# Side-chain swaps in an antibody Fv against acylphosphatase

The target is an acylphosphatase from Bacillales: MEKNEVAHVIVSGRVQGVGFRYHTQFLANQLHIRGWVRNNDDGSVEVMAEGEQKAMEKFIAGLKKGPSRFAKVTDVYIEYLPNQEHFKDFRVLY

The starting Fv: VH: QVQLVQSGAEVKKPGASVKVSCKASGYTITNYYINWVRQAPGQGLEWMGEISFGTGDTYYDEKFQGRVTMTRDTSISTAYMELSRLRSDDTAVYYCARYIDNGPIDEIYWGQGTTVTVSS VL: DIQMTQSPSFLSASVGDRVTITCRASQSVIDLLAWYQQKPEKAPKRLIYKASFLDSGVPSRFSGSGSGTEFTLTISSLQPEDFATYYCQQDLYLPETFGQGTKLEIK

This is the structural model for those sequences.
Amino acid sequence: MEKNEVAHVIVSGRVQGVGFRYHTQFLANQLHIRGWVRNNDDGSVEVMAEGEQKAMEKFIAGLKKGPSRFAKVTDVYIEYLPNQEHFKDFRVLY
Amino acid sequence: QVQLVQSGAEVKKPGASVKVSCKASGYTITNYYINWVRQAPGQGLEWMGEISFGTGDTYYDEKFQGRVTMTRDTSISTAYMELSRLRSDDTAVYYCARYIDNGPIDEIYWGQGTTVTVSS
Amino acid sequence: DIQMTQSPSFLSASVGDRVTITCRASQSVIDLLAWYQQKPEKAPKRLIYKASFLDSGVPSRFSGSGSGTEFTLTISSLQPEDFATYYCQQDLYLPETFGQGTKLEIK
């Protein structure tokens, strides 16, 4: 039984200019999460993620922890979306 | 330097199957996808499906669901696409393409194409 | 599935002309849009990725722009070697989809 979830995640804190997007892509690839990550103009990092429930739990936990020692995550907003997106892979947007 | 070398041209009768190979040469990382794309004579590009080289996971366009099988052999850096129950409108050039998006890297490499002709 | 519609389907132009080809997606693909050039009996060659980034070795007369649902490929000064068919492609969603192609001929 397929249990793919889709989550829209906004990560706040010291999260830009510290390798956050690249480490997020690496984590997603290890967990077979598809979607994308980008820097928002307000200093946050925005993520769309699609994957199995257990992989998503690990992925979000990794985002909350921060994928780099120079990142400091102060808040994580998560909205689960009802529709499958069928993303190809996990992309870094510029 | 990465090159993709595909198997040679094939002539098949309707109802048969064809299996096209796509061998990567050069240094190969395992975190990439092989896409299969075909082009009928005088027509546009048609995406068929993909296979993750690392996991073997596949996704097929619904048009080919039930007729296409994509596999890979990591020990020889080779991907395969098999199309069964061939019909004349499966006559096309079949391409493999290796896509990599890994941090600052965004690269795609295409095989030379394999002509498959289906005729009675 | 995401439909990709190119305009025009056929274009005739002279060497030195500025040429623009458009591509519309049936829903937003953000900026995950590529442009390909294909010459007869050759594999496609990617020119542009992520809407606007020039692929390695591609001449600077090629440029891409757009985001969301509407994209353009521009050739600033057409050269004889630019005779080809051009395809847009989205690769945000599965299945990946190509536009129908734009055949560019020199007058």

The site spans target helix residues Y22, Q25 and N29, the region from H32 to R38, and the C-terminal stretch from E85 to Y94. Binder residues are marked VH or VL, and numbering is sequential along each chain. All structures and binding effects here are computed rather than measured.

## 1. VL position 93

The starting Fv has no reliable pose on the target. What does Y to L at VL position 93 do?

Result: Predicted affinity rises, and the swap is kept. VL L93 rests against target E85 and F87, where a compact hydrophobic side chain may fit more easily than tyrosine.

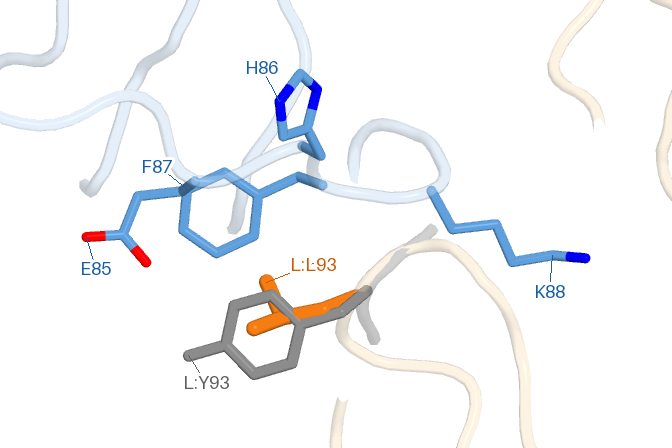
Y to L at VL 93 near target E85 to K88, with the old side chain gray, the new one orange and target residues blue. These views use one predicted model apiece and draw its polar contacts as dashes; the text goes by what most predictions agree on, which may be fewer bonds.

## 2. VL position 94

VL L94 shares a backbone hydrogen bond with target H86 and lies against target K88. How does L to F fare here?

Result: Computed binding goes down sharply, so leucine stays. The mutant cannot be placed with confidence, and no contacts are available to explain the loss.

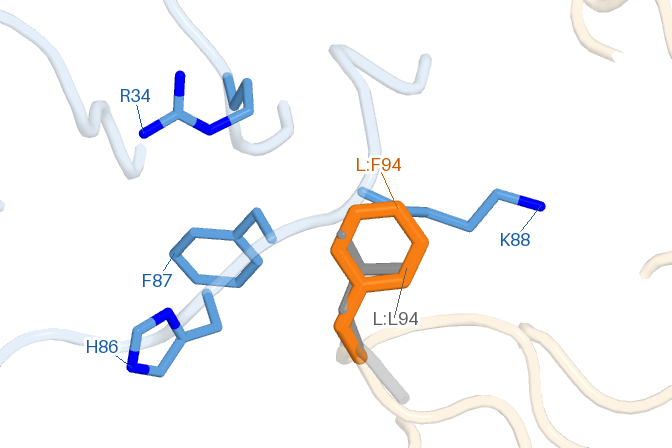
L to F at VL 94, with target R34, H86, F87 and K88.

## 3. VH position 103

The backbone of VH G103 hydrogen-bonds to target Q25. What follows from G to T at this position?

Result: The swap is predicted to be very damaging and is dropped. No dependable pose emerges. CDR-H3 may need glycine's small size or backbone freedom here.

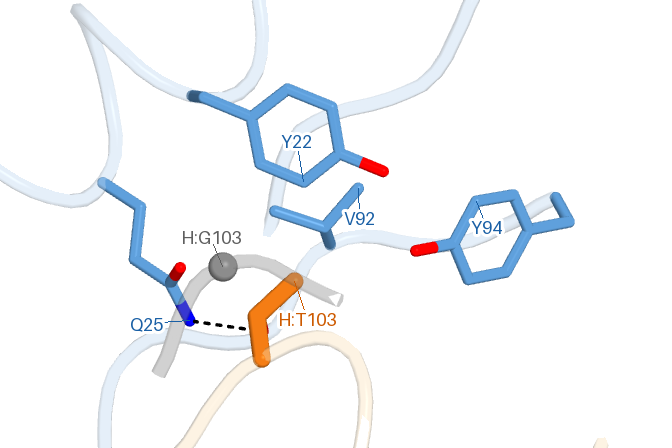
G to T at VH 103, with target Y22, Q25, V92 and Y94.

## 4. VL position 31

VL D31 only grazes target L93 and Y94. Does D to E at position 31 matter?

Result: It is predicted to improve binding and carries forward. VL E31 packs against target L93 and hydrogen-bonds to the backbone of target Y94, although VH Y99 stops packing against target R91. The extra methylene probably supplies useful reach.

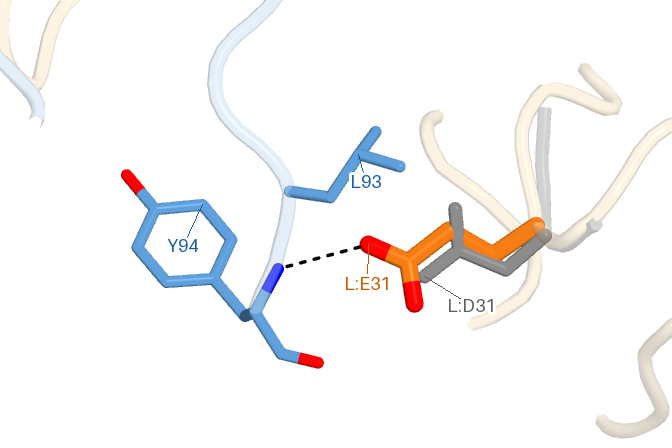
D to E at VL 31, with target L93 and Y94.

## 5. VL position 94

VL L94 still meets the target's H86 backbone and K88. What happens with L to W?

Result: Predicted affinity falls steeply, and leucine remains. Tryptophan keeps both contacts and adds target R34, but VH Y99 loses its packing against target K88. The large ring may disturb its neighbours around that lysine.

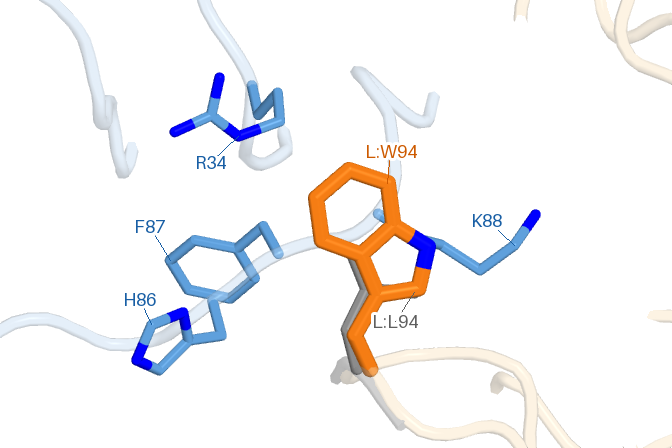
L to W at VL 94, with target R34, H86, F87 and K88.

## 6. VH position 33

VH Y33, in CDR-H1, leans on target D89. What is the effect of Y to Q here?

Result: Computed binding goes up, making this the best design so far. VH Q33 hydrogen-bonds to the backbone and side chain of target K88. VH N35 also gains a hydrogen bond to that lysine, and VH Y99 again packs against target R91. Either the new bonds or the removal of a bulky ring could be responsible.

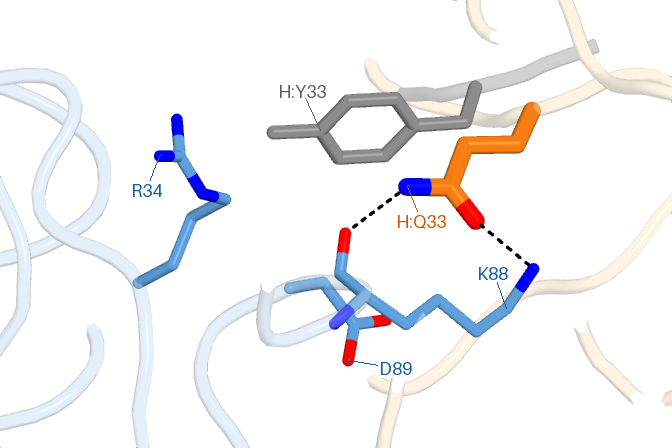
Y to Q at VH 33, with target R34, K88 and D89.

## 7. VL positions 50 and 91

VL K50 hydrogen-bonds to the target's V92 backbone and touches its Y94. VL D91 touches target K88 and holds target R91 by a salt bridge and a backbone hydrogen bond. What do K to D at position 50 and D to W at position 91 do together?

Result: The pair is predicted to impair binding severely, and neither is kept. The pose becomes uncertain. Removing an acidic partner of target R91 is a plausible cause, but the swaps cannot be judged separately.

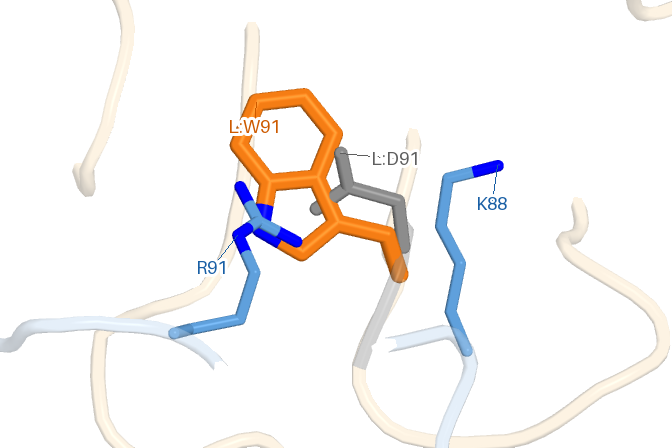
D to W at VL 91, overlaid on the earlier design's pose, with target K88 and R91.

## 8. VL position 94

With VL L94 contacting target H86 and K88 as before, how does L to Y compare?

Result: Predicted affinity falls a long way, and the swap is discarded. Tyrosine preserves those contacts, yet target K88 loses its hydrogen bond with VH N35 and its packing with VH Y99 and VL D91. F, W and Y all fare badly, suggesting that aromatic rings crowd this spot.

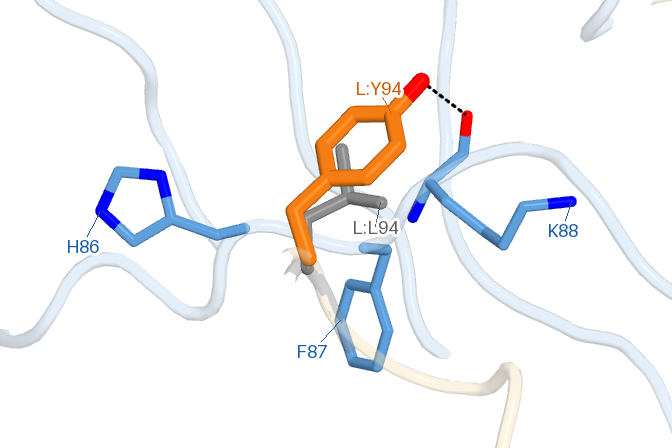
L to Y at VL 94, with target H86, F87 and K88.

## 9. VH positions 33 and 99

VH Q33 hydrogen-bonds to target K88. VH Y99 packs against target K88 and R91 and hydrogen-bonds to the latter. What comes of Q to S at position 33 with Y to H at position 99?

Result: The combination is predicted to be advantageous, and both swaps stay. VH S33 only brushes target K88, VH H99 packs against it, and VH D101 gains packing against target R91. Smaller side chains may let the loops settle better despite the lost hydrogen bonds, though neither swap can be credited alone.

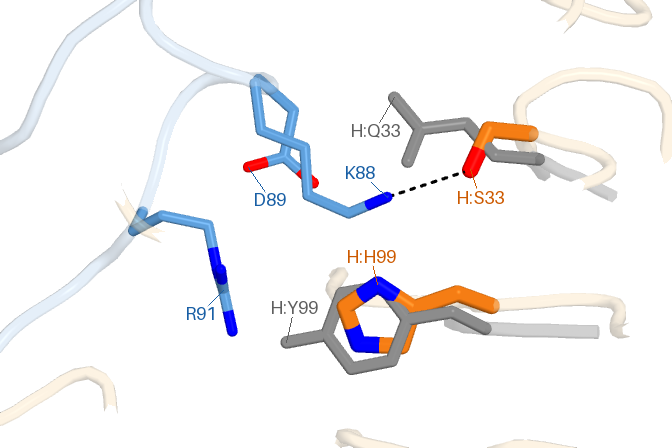
Q to S at VH 33 and Y to H at VH 99, with target K88, D89 and R91.

## 10. VL position 92

VL L92 sits against target F87 and shares a backbone hydrogen bond with target K88. What does L to E change?

Result: Computed binding goes down, so leucine is retained. Both contacts persist and do not explain the decline. Placing a charge beside a phenyl ring may carry a desolvation cost.

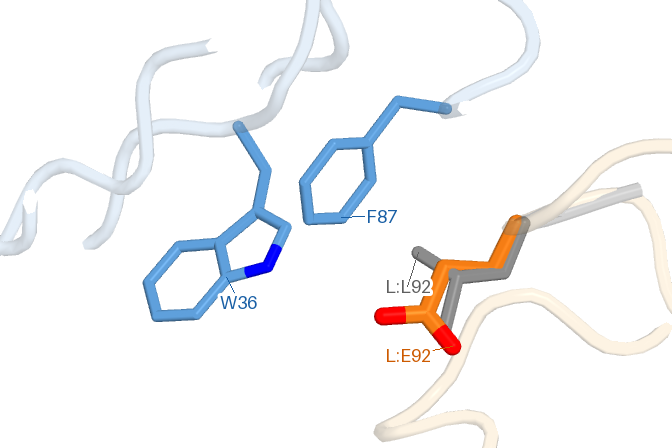
L to E at VL 92, with target W36 and F87.

## 11. VL positions 92 and 93

VL L92 contacts target F87 and K88, while VL L93 contacts target E85 and F87. What if L to E at position 92 accompanies L to R at position 93?

Result: Predicted affinity falls far below that of the best design so far, and both leucines stay. VL E92 keeps its contacts, while VL R93 forms a salt bridge with target E85 but leaves target F87. The loss exceeds that from VL E92 alone, suggesting that hydrophobic packing at VL 93 is worth more than the bridge.

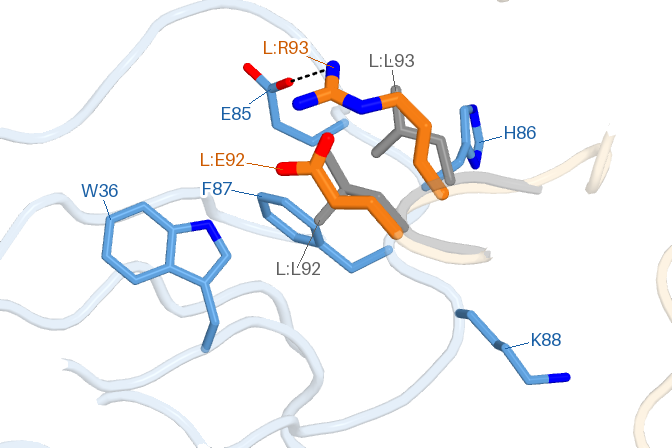
L to E at VL 92 and L to R at VL 93, with target W36 and E85 to K88.

## 12. VH position 101

VH D101 hydrogen-bonds to target Q25 through backbone and side chain, and meets target R91 with packing and a salt bridge. How does D to E fare?

Result: The swap is predicted to be tolerated, with no clear gain, so aspartate stays. Glutamate trades the backbone bond to target Q25 for a bond to the target's V92 backbone. VH E50 loses its bridge to target K88, while VL K50 is no longer close to the like charge of target R91. These changes may cancel.

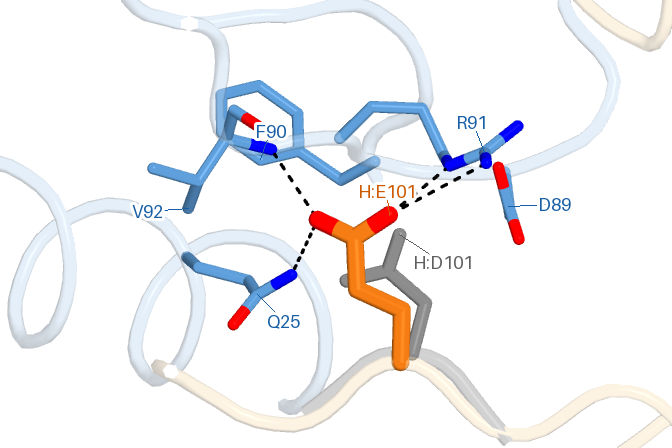
D to E at VH 101, with target Q25 and D89 to V92.

## 13. VH position 103

VH G103 reaches target Q25 through its backbone. What does G to M do here?

Result: It is predicted to impair binding and is set aside. Methionine keeps that hydrogen bond and touches target Y22, V92 and Y94. However, VH D101 loses a hydrogen bond to target Q25, and packing disappears between VH H99 and target K88 and between VH P104 and target Y22. As with threonine, a side chain here may distort the loop.

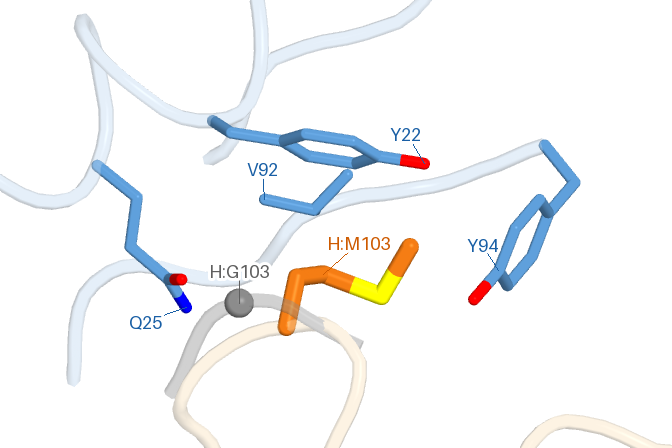
G to M at VH 103, with target Y22, Q25, V92 and Y94.

## 14. VL position 31

VL E31 touches target L93 and hydrogen-bonds to the target's Y94 backbone. What follows from E to I?

Result: Predicted affinity holds about level, and glutamate remains. Isoleucine keeps the packing without the hydrogen bond, so reaching target L93 is probably what counts.

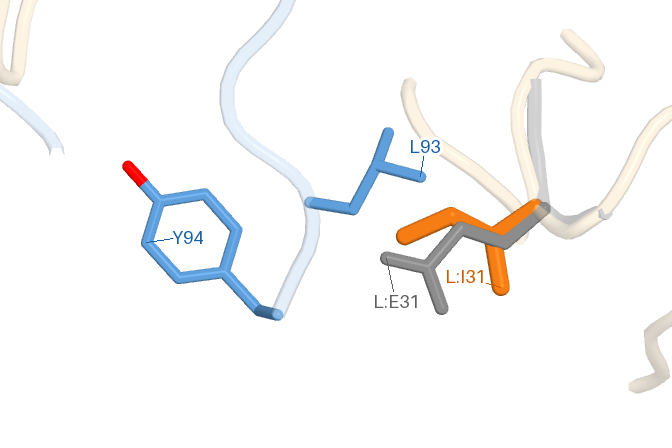
E to I at VL 31, with target L93 and Y94.

## 15. VH position 50 and VL position 50

VH E50 forms salt bridges with target R34 and K88. VL K50 contacts target V92 and Y94 and lies near the positive charge of target R91. What happens with E to W at VH position 50 plus K to V at VL position 50?

Result: Computed binding goes down heavily, and neither swap is kept. VH W50 merely packs against target R34, and VL V50 scarcely reaches target R91. Target K88 gains bonds with VH H99 and VL D91, but VH D101 and VL D91 lose backbone hydrogen bonds, and VH D101 nears the like charge of target D89. The lost bridges and C-terminal contacts probably outweigh the gains, though each swap's share is unknown.

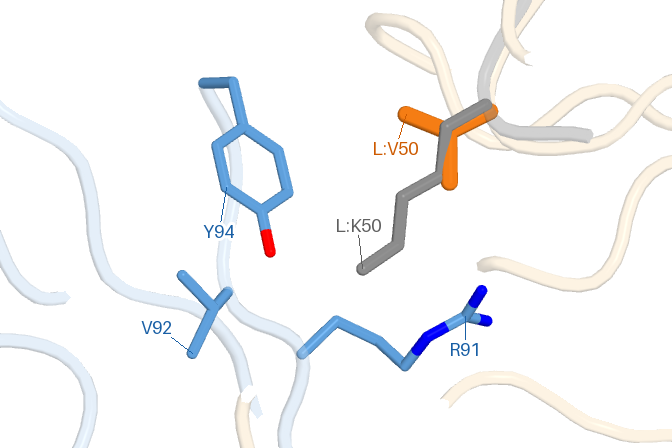
K to V at VL 50, with target R91, V92 and Y94.

## 16. VH position 99

VH H99 rests against target K88. What is the effect of H to E?

Result: This mutant is predicted to be strongly damaging, so histidine stays. Glutamate forms a salt bridge with target K88, but VH D101 and VH P104 lose their packing against target R91 and Y22, respectively. That lysine already pairs with VH E50 and VL E96, so another acid may bring repulsion and shift CDR-H3.

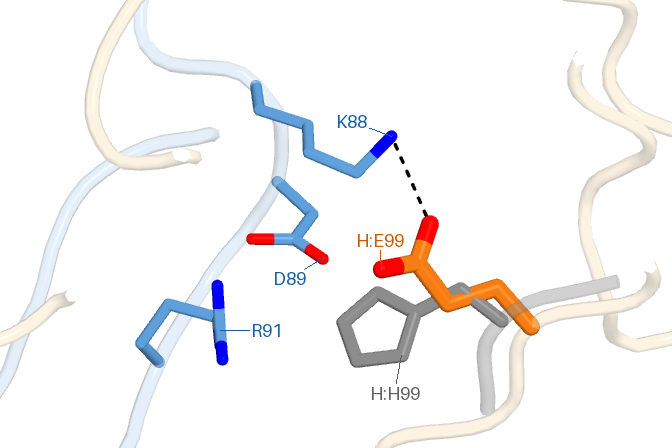
H to E at VH 99, with target K88, D89 and R91.

## The final design

Mutant 9 is best overall, with predicted binding far better than the start's. It carries VH S33, VH H99, VL E31 and VL L93: VH: QVQLVQSGAEVKKPGASVKVSCKASGYTITNYSINWVRQAPGQGLEWMGEISFGTGDTYYDEKFQGRVTMTRDTSISTAYMELSRLRSDDTAVYYCARHIDNGPIDEIYWGQGTTVTVSS VL: DIQMTQSPSFLSASVGDRVTITCRASQSVIELLAWYQQKPEKAPKRLIYKASFLDSGVPSRFSGSGSGTEFTLTISSLQPEDFATYYCQQDLLLPETFGQGTKLEIK

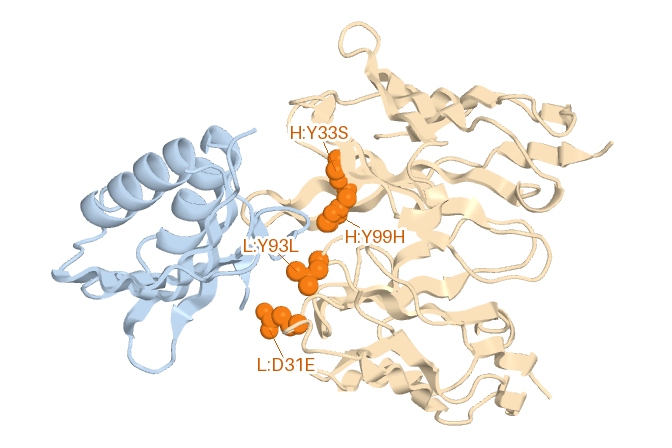
The final complex, with the target pale blue, the binder pale orange and side chains that differ from the start as orange spheres.

## What this target wants

The predictions favor acids facing the target's basic residues: VH E50 at target R34 and K88, VL E96 at target K88, and VH D101, VH D106 and VL D91 at target R91. Glutamate also serves at VH 101.

Around these, they favor hydrophobic packing. Leucines at VL 92 to 94 line target E85 to K88, supported by backbone hydrogen bonds. VL I30, VL L32 and either E or I at VL 31 cover target L93, while VL K50 and VL F53 meet target Y94. In VH, the predictions favor S33 together with H99, and glycine at 103 beside the P104 that touches target Y22.

They argue against aromatic rings at VL 94, acids at VL 92 or VH 99, larger residues at VH 103, and new contacts that come at the expense of neighbouring ones.